# Side-chain swaps in a minibinder against an Andropogoneae helical-domain protein

The target is the bifunctional inhibitor/plant lipid transfer protein/seed storage helical domain-containing protein from Andropogoneae.

Target sequence: MMYTKVILRLMAFSLVFSMLVTHQACGEEDCYEDKEAVKSRCKKSINIVGNFVEPTAKCCEKVRASNMACICRKITAKEQLLVLSVVKLVQVARKCGNPVAAGSKCGIWTIPPAVGAQA

Starting minibinder sequence: QSEKEKLEAKFLEIVSLRKQYGDNYYYSENIKPLFKLLMKEADPELKEYLKKKYPEEFEEMTKKYLKD

Predicted structure:
């Protein structure tokens, strides 16, 4: 009669696991670790001060492994003001081959439409 | 890099965005929130520093984005 208890435990685990998987698949808050890693590995390329620096291989490796749209949604006002340039971050994402879609926001900045800016 | 240096660099980045993209409505709506955030976080000493160092830019940005 352990059969019923085992099924109940599996159902409860499945419900918890589904919530965790759905949460990760939706990218609600799961990108915080990736955001911190991108901030660290890409620091020179997203620095507010100075000219744009081409992203390193280690920076791009993390960018390609990350949900950059999720990271953009999680950038705080303080980060955008004092830690990084969202303009440069979007450029890094594009150069690394994992662009954030035009028209979406990165922090409070709306990404301009790509190309065809001819009136 | 001190907070003052970072905020000065952010001011220059915002000014550069305005110069690069002009007064196009789309980019004006993007620049206004950035500048308002900067002015909210800047203390009075930093504002006076920017006003003295970049008088034309500071006046134009405040007229454009803080007086509406």
């Amino acid at each position: 009669m352990m059969y019923t208890k085992v099924i109940l435990r599996l159902m409860a685990f499945s419900l918890v696991f589904s919530m965790l998987v759905t949460h990760q698949a939706c990218g609600e808050e799961d990108c915080y670790e990736d955001k911190e890693a991108v901030k660290s590995r890409c620091k020179k390329s997203i620095n507010i001060v100075g000219n744009f620096v081409e992203p390193t291989a280690k920076c791009c490796e993390k960018v390609r492994a990350s949900n950059m749209a999720c990271i953009c949604r999680k950038i705080t006002a303080k980060e955008q003001l004092l830690v990084l340039s969202v303009v440069k971050l979007v450029q890094v994402a594009r150069k690394c081959g994992n662009p954030v879609a035009a028209g979406s926001k990165c922090g409070i900045w709306t990404i301009p439409p790509a190309v065809g800016a001819q009136a | 890099q001190s907070e003052k240096e970072k905020l000065e660099a952010k001011f220059l980045e915002i000014v550069s965005l305005r110069k690069q993209y002009g007064d196009n409505y789309y980019y004006s709506e993007n620049i206004k929130p950035l500048f308002k955030l900067l002015m909210k976080e800047a203390d009075p000493e930093l504002k006076e520093y920017l006003k003295k160092k970049y008088p034309e830019e500071f006046e134009e940005m405040t007229k454009k984005y803080l007086k509406d």

Every structure here is predicted, and every effect is computed from the modelled interface rather than measured.

## 1. K6→I and Y27→W

The first mutant combines K6→I in the binder's first helix with Y27→W in its second, and the predicted effect is positive. K6 lies against target L82, while the isoleucine keeps that contact and also reaches target I48. Y27 rests on target P112, whereas the tryptophan only grazes target W109.

A branched hydrocarbon plausibly suits the space between two aliphatic residues better than a charged lysine does, but neither swap is tested alone, so neither can take the credit. Both enter the parent sequence, the best design so far and the basis of the next mutant.

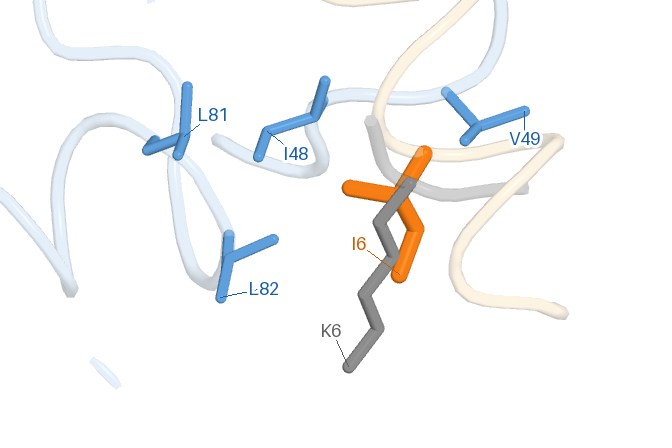
K6→I beside target I48, V49, L81 and L82, with the old side chain in gray, the new one in orange and the target's residues in blue. These views use one predicted model apiece and draw its polar contacts as dashes; some don't hold up in repeat predictions, and the text doesn't count them.

## 2. E13→Y and L37→A

Pairing E13→Y in the first helix with L37→A in the second has a strongly negative predicted effect. In the parent sequence, E13 hydrogen-bonds to target S85 and touches V87, while L37 sits against target A77 and L81.

The mutant cannot be placed reliably on the target, so its contacts are unknown. Tyrosine may be too bulky to reproduce the glutamate's hydrogen bond, and alanine too short to cover the leucine's nonpolar patch. Either or both could be responsible, and neither is kept.

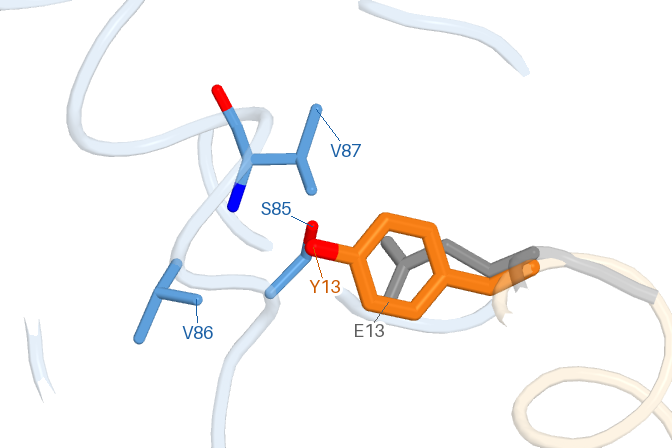
E13→Y near target S85, V86 and V87, with the mutant laid onto the parent's pose.

## 3. L34→F

The predicted effect of L34→F, in the second helix, is neutral. The leucine contacts target Q80 and I108. The phenylalanine retains I108, gives up Q80 and reaches target V86 and W109. This largely hydrophobic site seems to have room for an aromatic ring, although the exchange of neighbours brings no evident advantage. The parent sequence keeps L34.

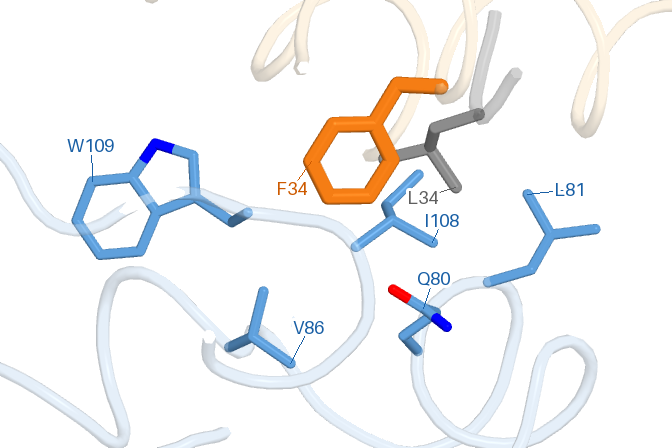
L34→F among target Q80, L81, V86, I108 and W109.

## 4. E3→A

Early in the first helix, E3→A leaves the prediction essentially unchanged. The glutamate leans on target L82, and the shorter alanine makes no lasting contact. That contact appears dispensable, perhaps because binder I6 and L7 already cover the same leucine. The swap is not carried forward.

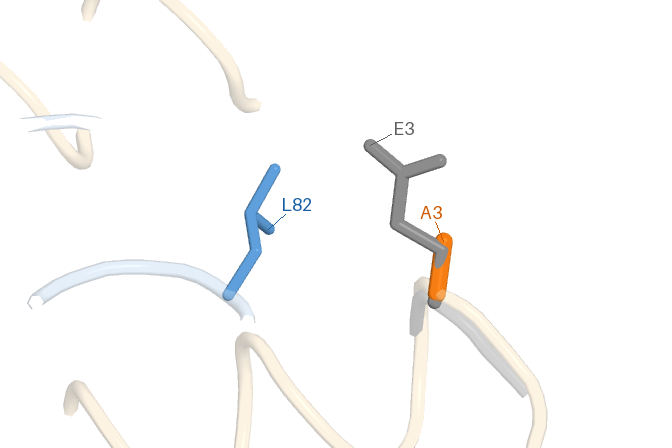
E3→A beside target L82.

## 5. Q1→E

For Q1→E, in the loop at the binder's N-terminus, the predicted effect is neutral too. Glutamine and glutamate both lie against target V49. They have nearly the same shape, so the result suggests that an added negative charge matters little here. Q1 stays.

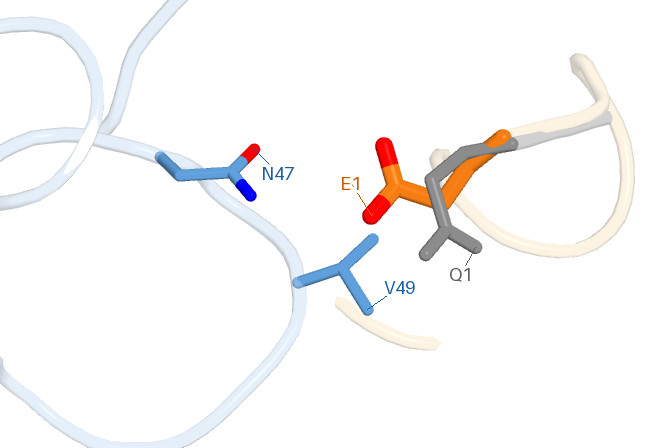
Q1→E near target N47 and V49.

## 6. K10→V

The first-helix swap K10→V produces a large negative predicted effect. The lysine does two jobs, lying against target I48 and L81 and donating a hydrogen bond to the backbone of target Q80. Valine preserves both nonpolar contacts but cannot make the bond. Elsewhere, binder Y26 loses contact with target T110.

Lysine is a hydrocarbon chain with an amine at its tip, so it can cross a greasy surface and still reach a backbone carbonyl. The likely lesson is that this site needs reach and a donor as well as hydrophobic contact. K10 is retained.

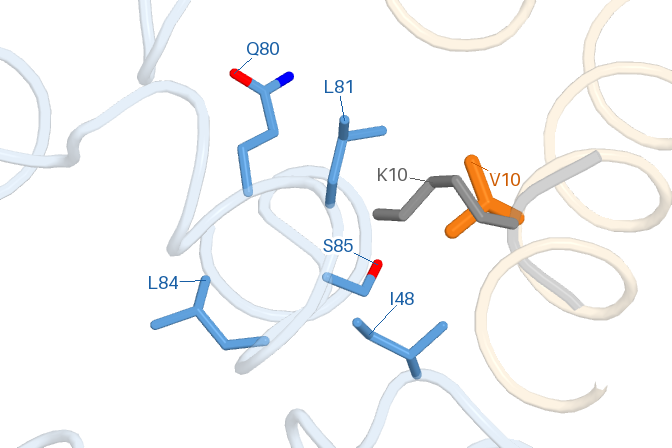
K10→V with target I48, Q80, L81, L84 and S85.

## 7. Q1→L and N30→K

This mutant carries Q1→L at the N-terminus and N30→K in the second helix, and its predicted effect is strongly negative. The leucine touches target V49, as the glutamine does. N30 contacts target W109 and T110 and hydrogen-bonds to the latter, whereas the lysine merely rests on T110. The binder also shifts, separating its I6 from target I48 and its Y26 from target T110.

The contacts cast more suspicion on position 30, where a long cation may fit poorly in place of a compact amide, but the paired swaps leave this unproven. Both are discarded.

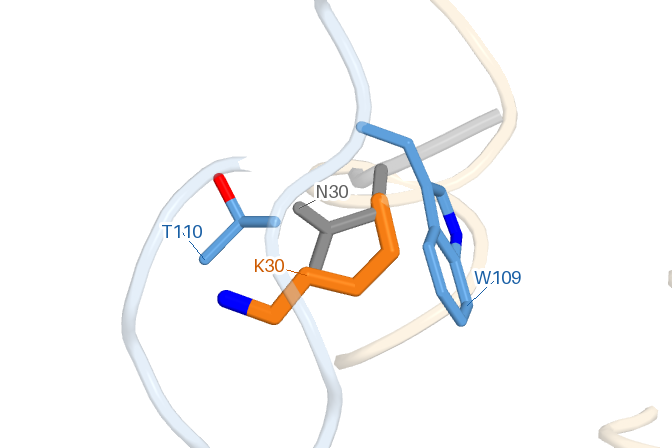
N30→K beside target W109 and T110, with the parent binder laid onto the new pose.

## 8. Y26→E

In the second helix, Y26→E has a positive predicted effect. The tyrosine lies on target T110, while the glutamate has no consistent partner on the target. Along the same helix, binder L34 exchanges its contact with target Q80 for one with W109.

Removing the ring may let the helix settle so that L34 meets a more hydrophobic neighbour, although the glutamate's own contacts do not explain the gain. E26 joins the parent sequence.

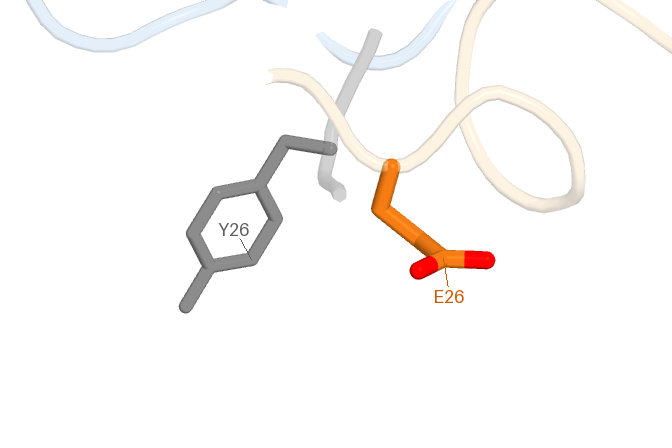
Y26→E with the parent binder laid onto the new pose and no target residue near enough to be drawn.

## 9. P33→K

The prediction for P33→K, also in the second helix, is positive. Both residues only brush target I108, and the differences appear nearby. Binder E26 now meets target P112, binder W27 settles on target W109, and binder N30 gains a backbone hydrogen bond with W109. Contacts between binder Y21 and target P112, and between binder N30 and target T110, lose their close packing.

Proline lacks a backbone amide hydrogen and tends to bend a helix. Replacing it may align the second helix better with the target's short strand at W109 and T110, in which case the benefit need not be specific to lysine. K33 is carried forward.

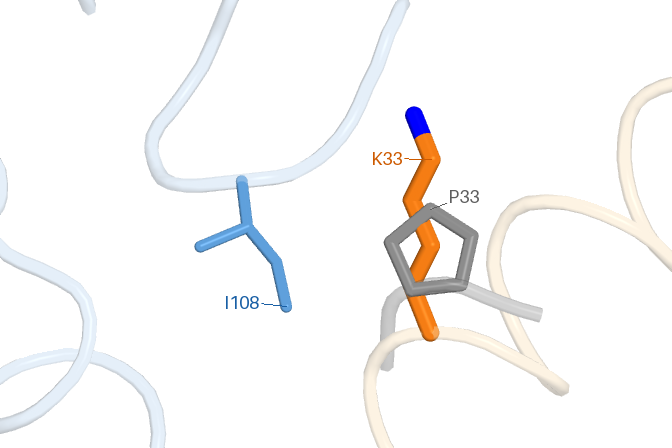
P33→K beside target I108.

## 10. L17→A

Shortening a first-helix side chain with L17→A gives a negative predicted effect. The leucine spans target V87 and W109, but alanine reaches only W109. Binder N30 also loses its backbone hydrogen bond with that tryptophan, and binder E3 leaves target L82.

Binder E26 moves from target P112 to a hydrogen bond with T110, and binder Y21 returns to P112, yet these new contacts do not make up the difference. Position 17 probably needs enough nonpolar bulk to bridge both of its neighbours. L17 remains.

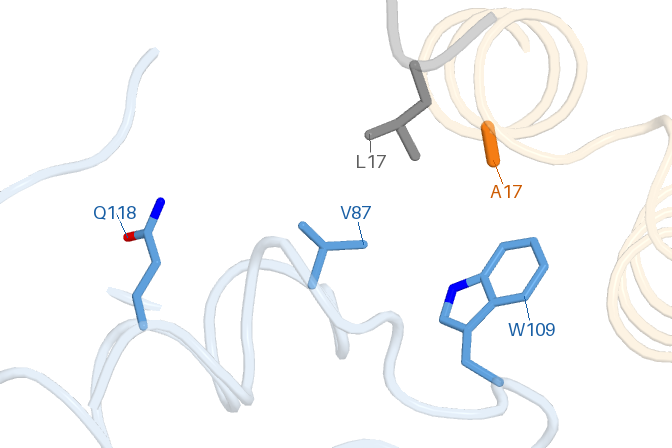
L17→A with target V87, W109 and Q118.

## 11. Q20→F

The swap Q20→F, late in the first helix, makes no appreciable difference to the prediction. The glutamine just skims A119, the target's last residue, and the phenylalanine finds no stable partner. A hydrophobic ring presumably adds little without a surface to be buried against. The parent sequence is unchanged.

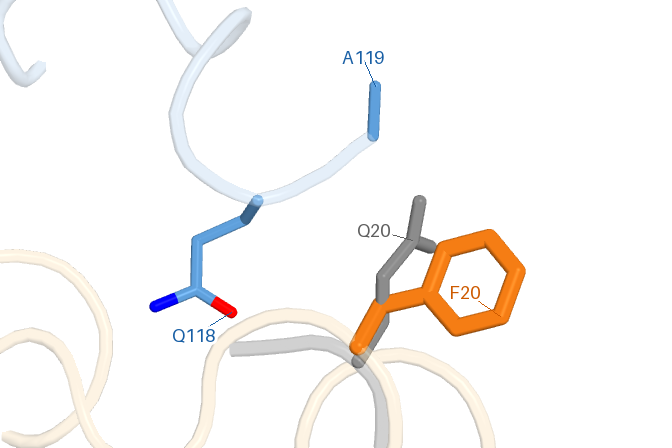
Q20→F near target Q118 and A119.

## 12. L34→R and L37→V

Together, the second-helix swaps L34→R and L37→V have a strongly negative predicted effect. In the parent sequence, L34 contacts target Q80, I108 and W109, and L37 contacts target A77 and L81. No dependable arrangement of the complex emerges for the mutant.

Arginine would bring a charge into a site that accepts leucine or phenylalanine. Valine is shorter than leucine and, being branched next to the backbone, less suited to a helix. Both are plausible costs that cannot be separated here, and the two leucines stay.

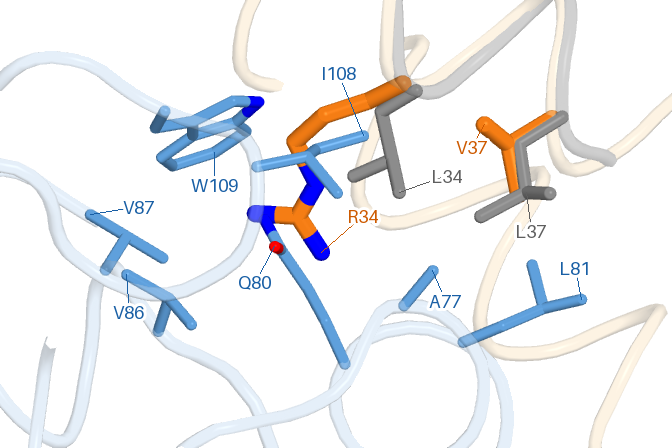
L34→R and L37→V among target A77, Q80, L81, I108 and W109, with the mutant laid onto the parent's pose.

## 13. L7→E and N30→G

With L7→E in the first helix and N30→G in the second, the predicted effect is again large and negative. L7 covers target L81 and L82, while the glutamate scarcely reaches L82. N30 lies against target W109 and forms backbone hydrogen bonds with W109 and T110. Glycine loses all of these and only grazes target I108.

Binder E26, W27 and L37 also lose their respective contacts with target P112, W109 and L81, although binder Y21 gains one with P112. A carboxylate is a poor match for two leucines, and glycine both removes the amide and loosens a helix, so either swap could account for the decline. Neither is adopted.

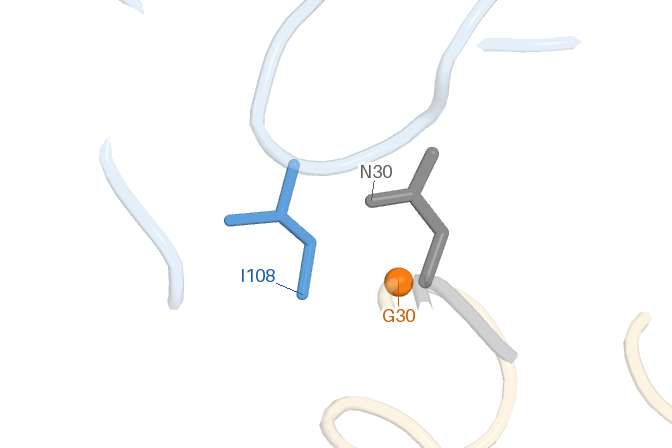
N30→G near target I108, with the parent binder laid onto the new pose.

## 14. L37→N

On its own, L37→N in the second helix has a negative predicted effect. The leucine's contacts with target A77 and L81 give way to a hydrogen bond with the A77 backbone and a contact with target I108. Binder N30 slips from target W109 toward T110, losing its backbone bond with W109, and binder Y21 replaces E26 against target P112. Binder K33 also comes close to the like-charged target K105.

The new hydrogen bond apparently does not repay the lost nonpolar cover and these rearrangements. That reading is consistent with the earlier paired mutants bearing alanine or valine here. L37 is kept.

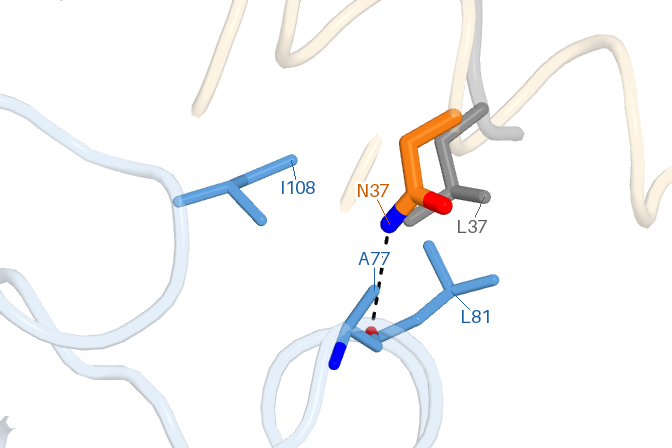
L37→N with target A77, L81 and I108.

## 15. Y21→F

Toward the end of the first helix, Y21→F is neutral in the prediction. The tyrosine makes only glancing contact with target Q118 and A119, and the phenylalanine has none that persists. The hydroxyl group therefore seems to contribute little to recognition. The parent sequence retains Y21.

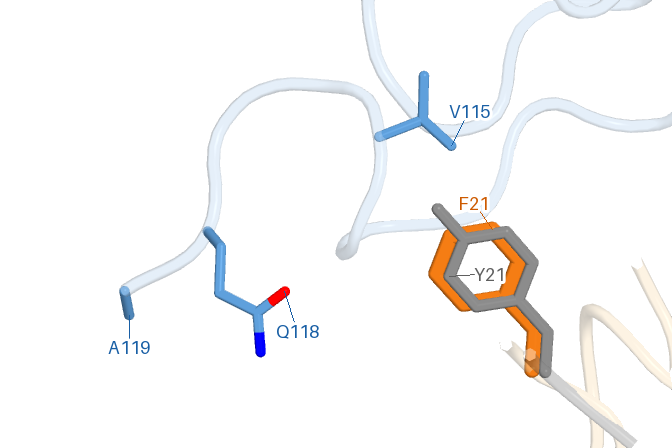
Y21→F near target V115, Q118 and A119.

## 16. Q20→K

The predicted effect of Q20→K, in the first helix, is negligible. The glutamine's faint contact with target A119 disappears, and the lysine establishes no other. With amide, aromatic and cationic side chains all faring alike, position 20 appears to lie outside the working interface. Q20 stays.

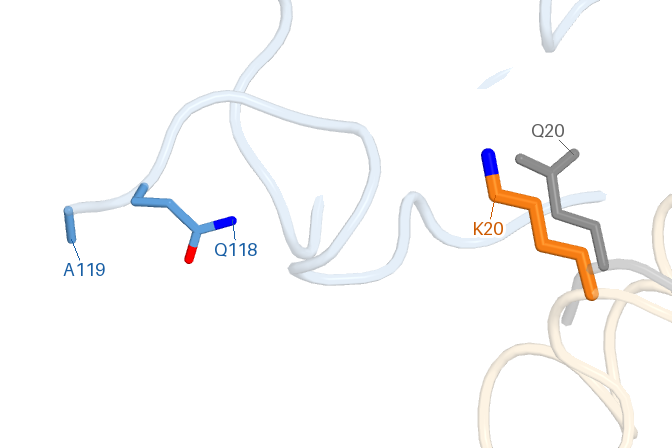
Q20→K near target Q118 and A119.

## The resulting design

The best design overall is mutant 9, which carries K6→I, Y26→E, Y27→W and P33→K. Relative to the starting sequence, their combined predicted effect is strongly positive, and the interface is modelled with confidence.

Final sequence: QSEKEILEAKFLEIVSLRKQYGDNYEWSENIKKLFKLLMKEADPELKEYLKKKYPEEFEEMTKKYLKD

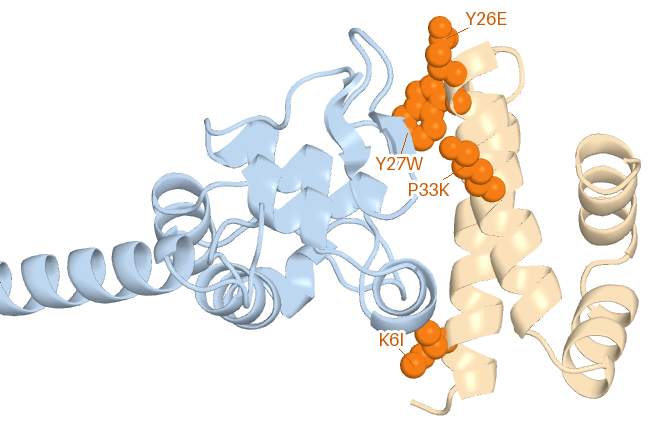
The whole final complex, with the target in pale blue, the binder in pale orange and the side chains that differ from the start as orange spheres.

## What this target wants from a binder

The predictions favor nonpolar cover over two regions of the target. Target L81 and L82, with neighbouring A77, I48 and V49, are met by binder I6, L7, A9, L37 and L38. Target V87, I108 and W109 are met by binder L17, W27 and L34. Single swaps support leucine over alanine at binder position 17 and over asparagine at 37, while position 34 accepts leucine or phenylalanine. The evidence for I6, L7 and W27 comes from paired swaps, and that for A9 and L38 from contacts alone.

They also favor a few well-placed polar groups. The clearest is binder K10, whose long side chain reaches the backbone of target Q80 and L84 in the final model. Binder E13 bonds to target S85, and the compact N30 engages the target strand at W109 and T110. Both look worth preserving, though each is changed only alongside another residue. In the binder's second helix, glutamate is preferred to tyrosine at 26 and lysine to proline at 33, possibly through the way the helix sits.

The predictions argue against shortening the central hydrophobic side chains, making them polar or charged, or giving up the hydrogen bonds at binder positions 10, 13 and 30. The single swaps at peripheral positions 1, 3, 20 and 21 make little computed difference.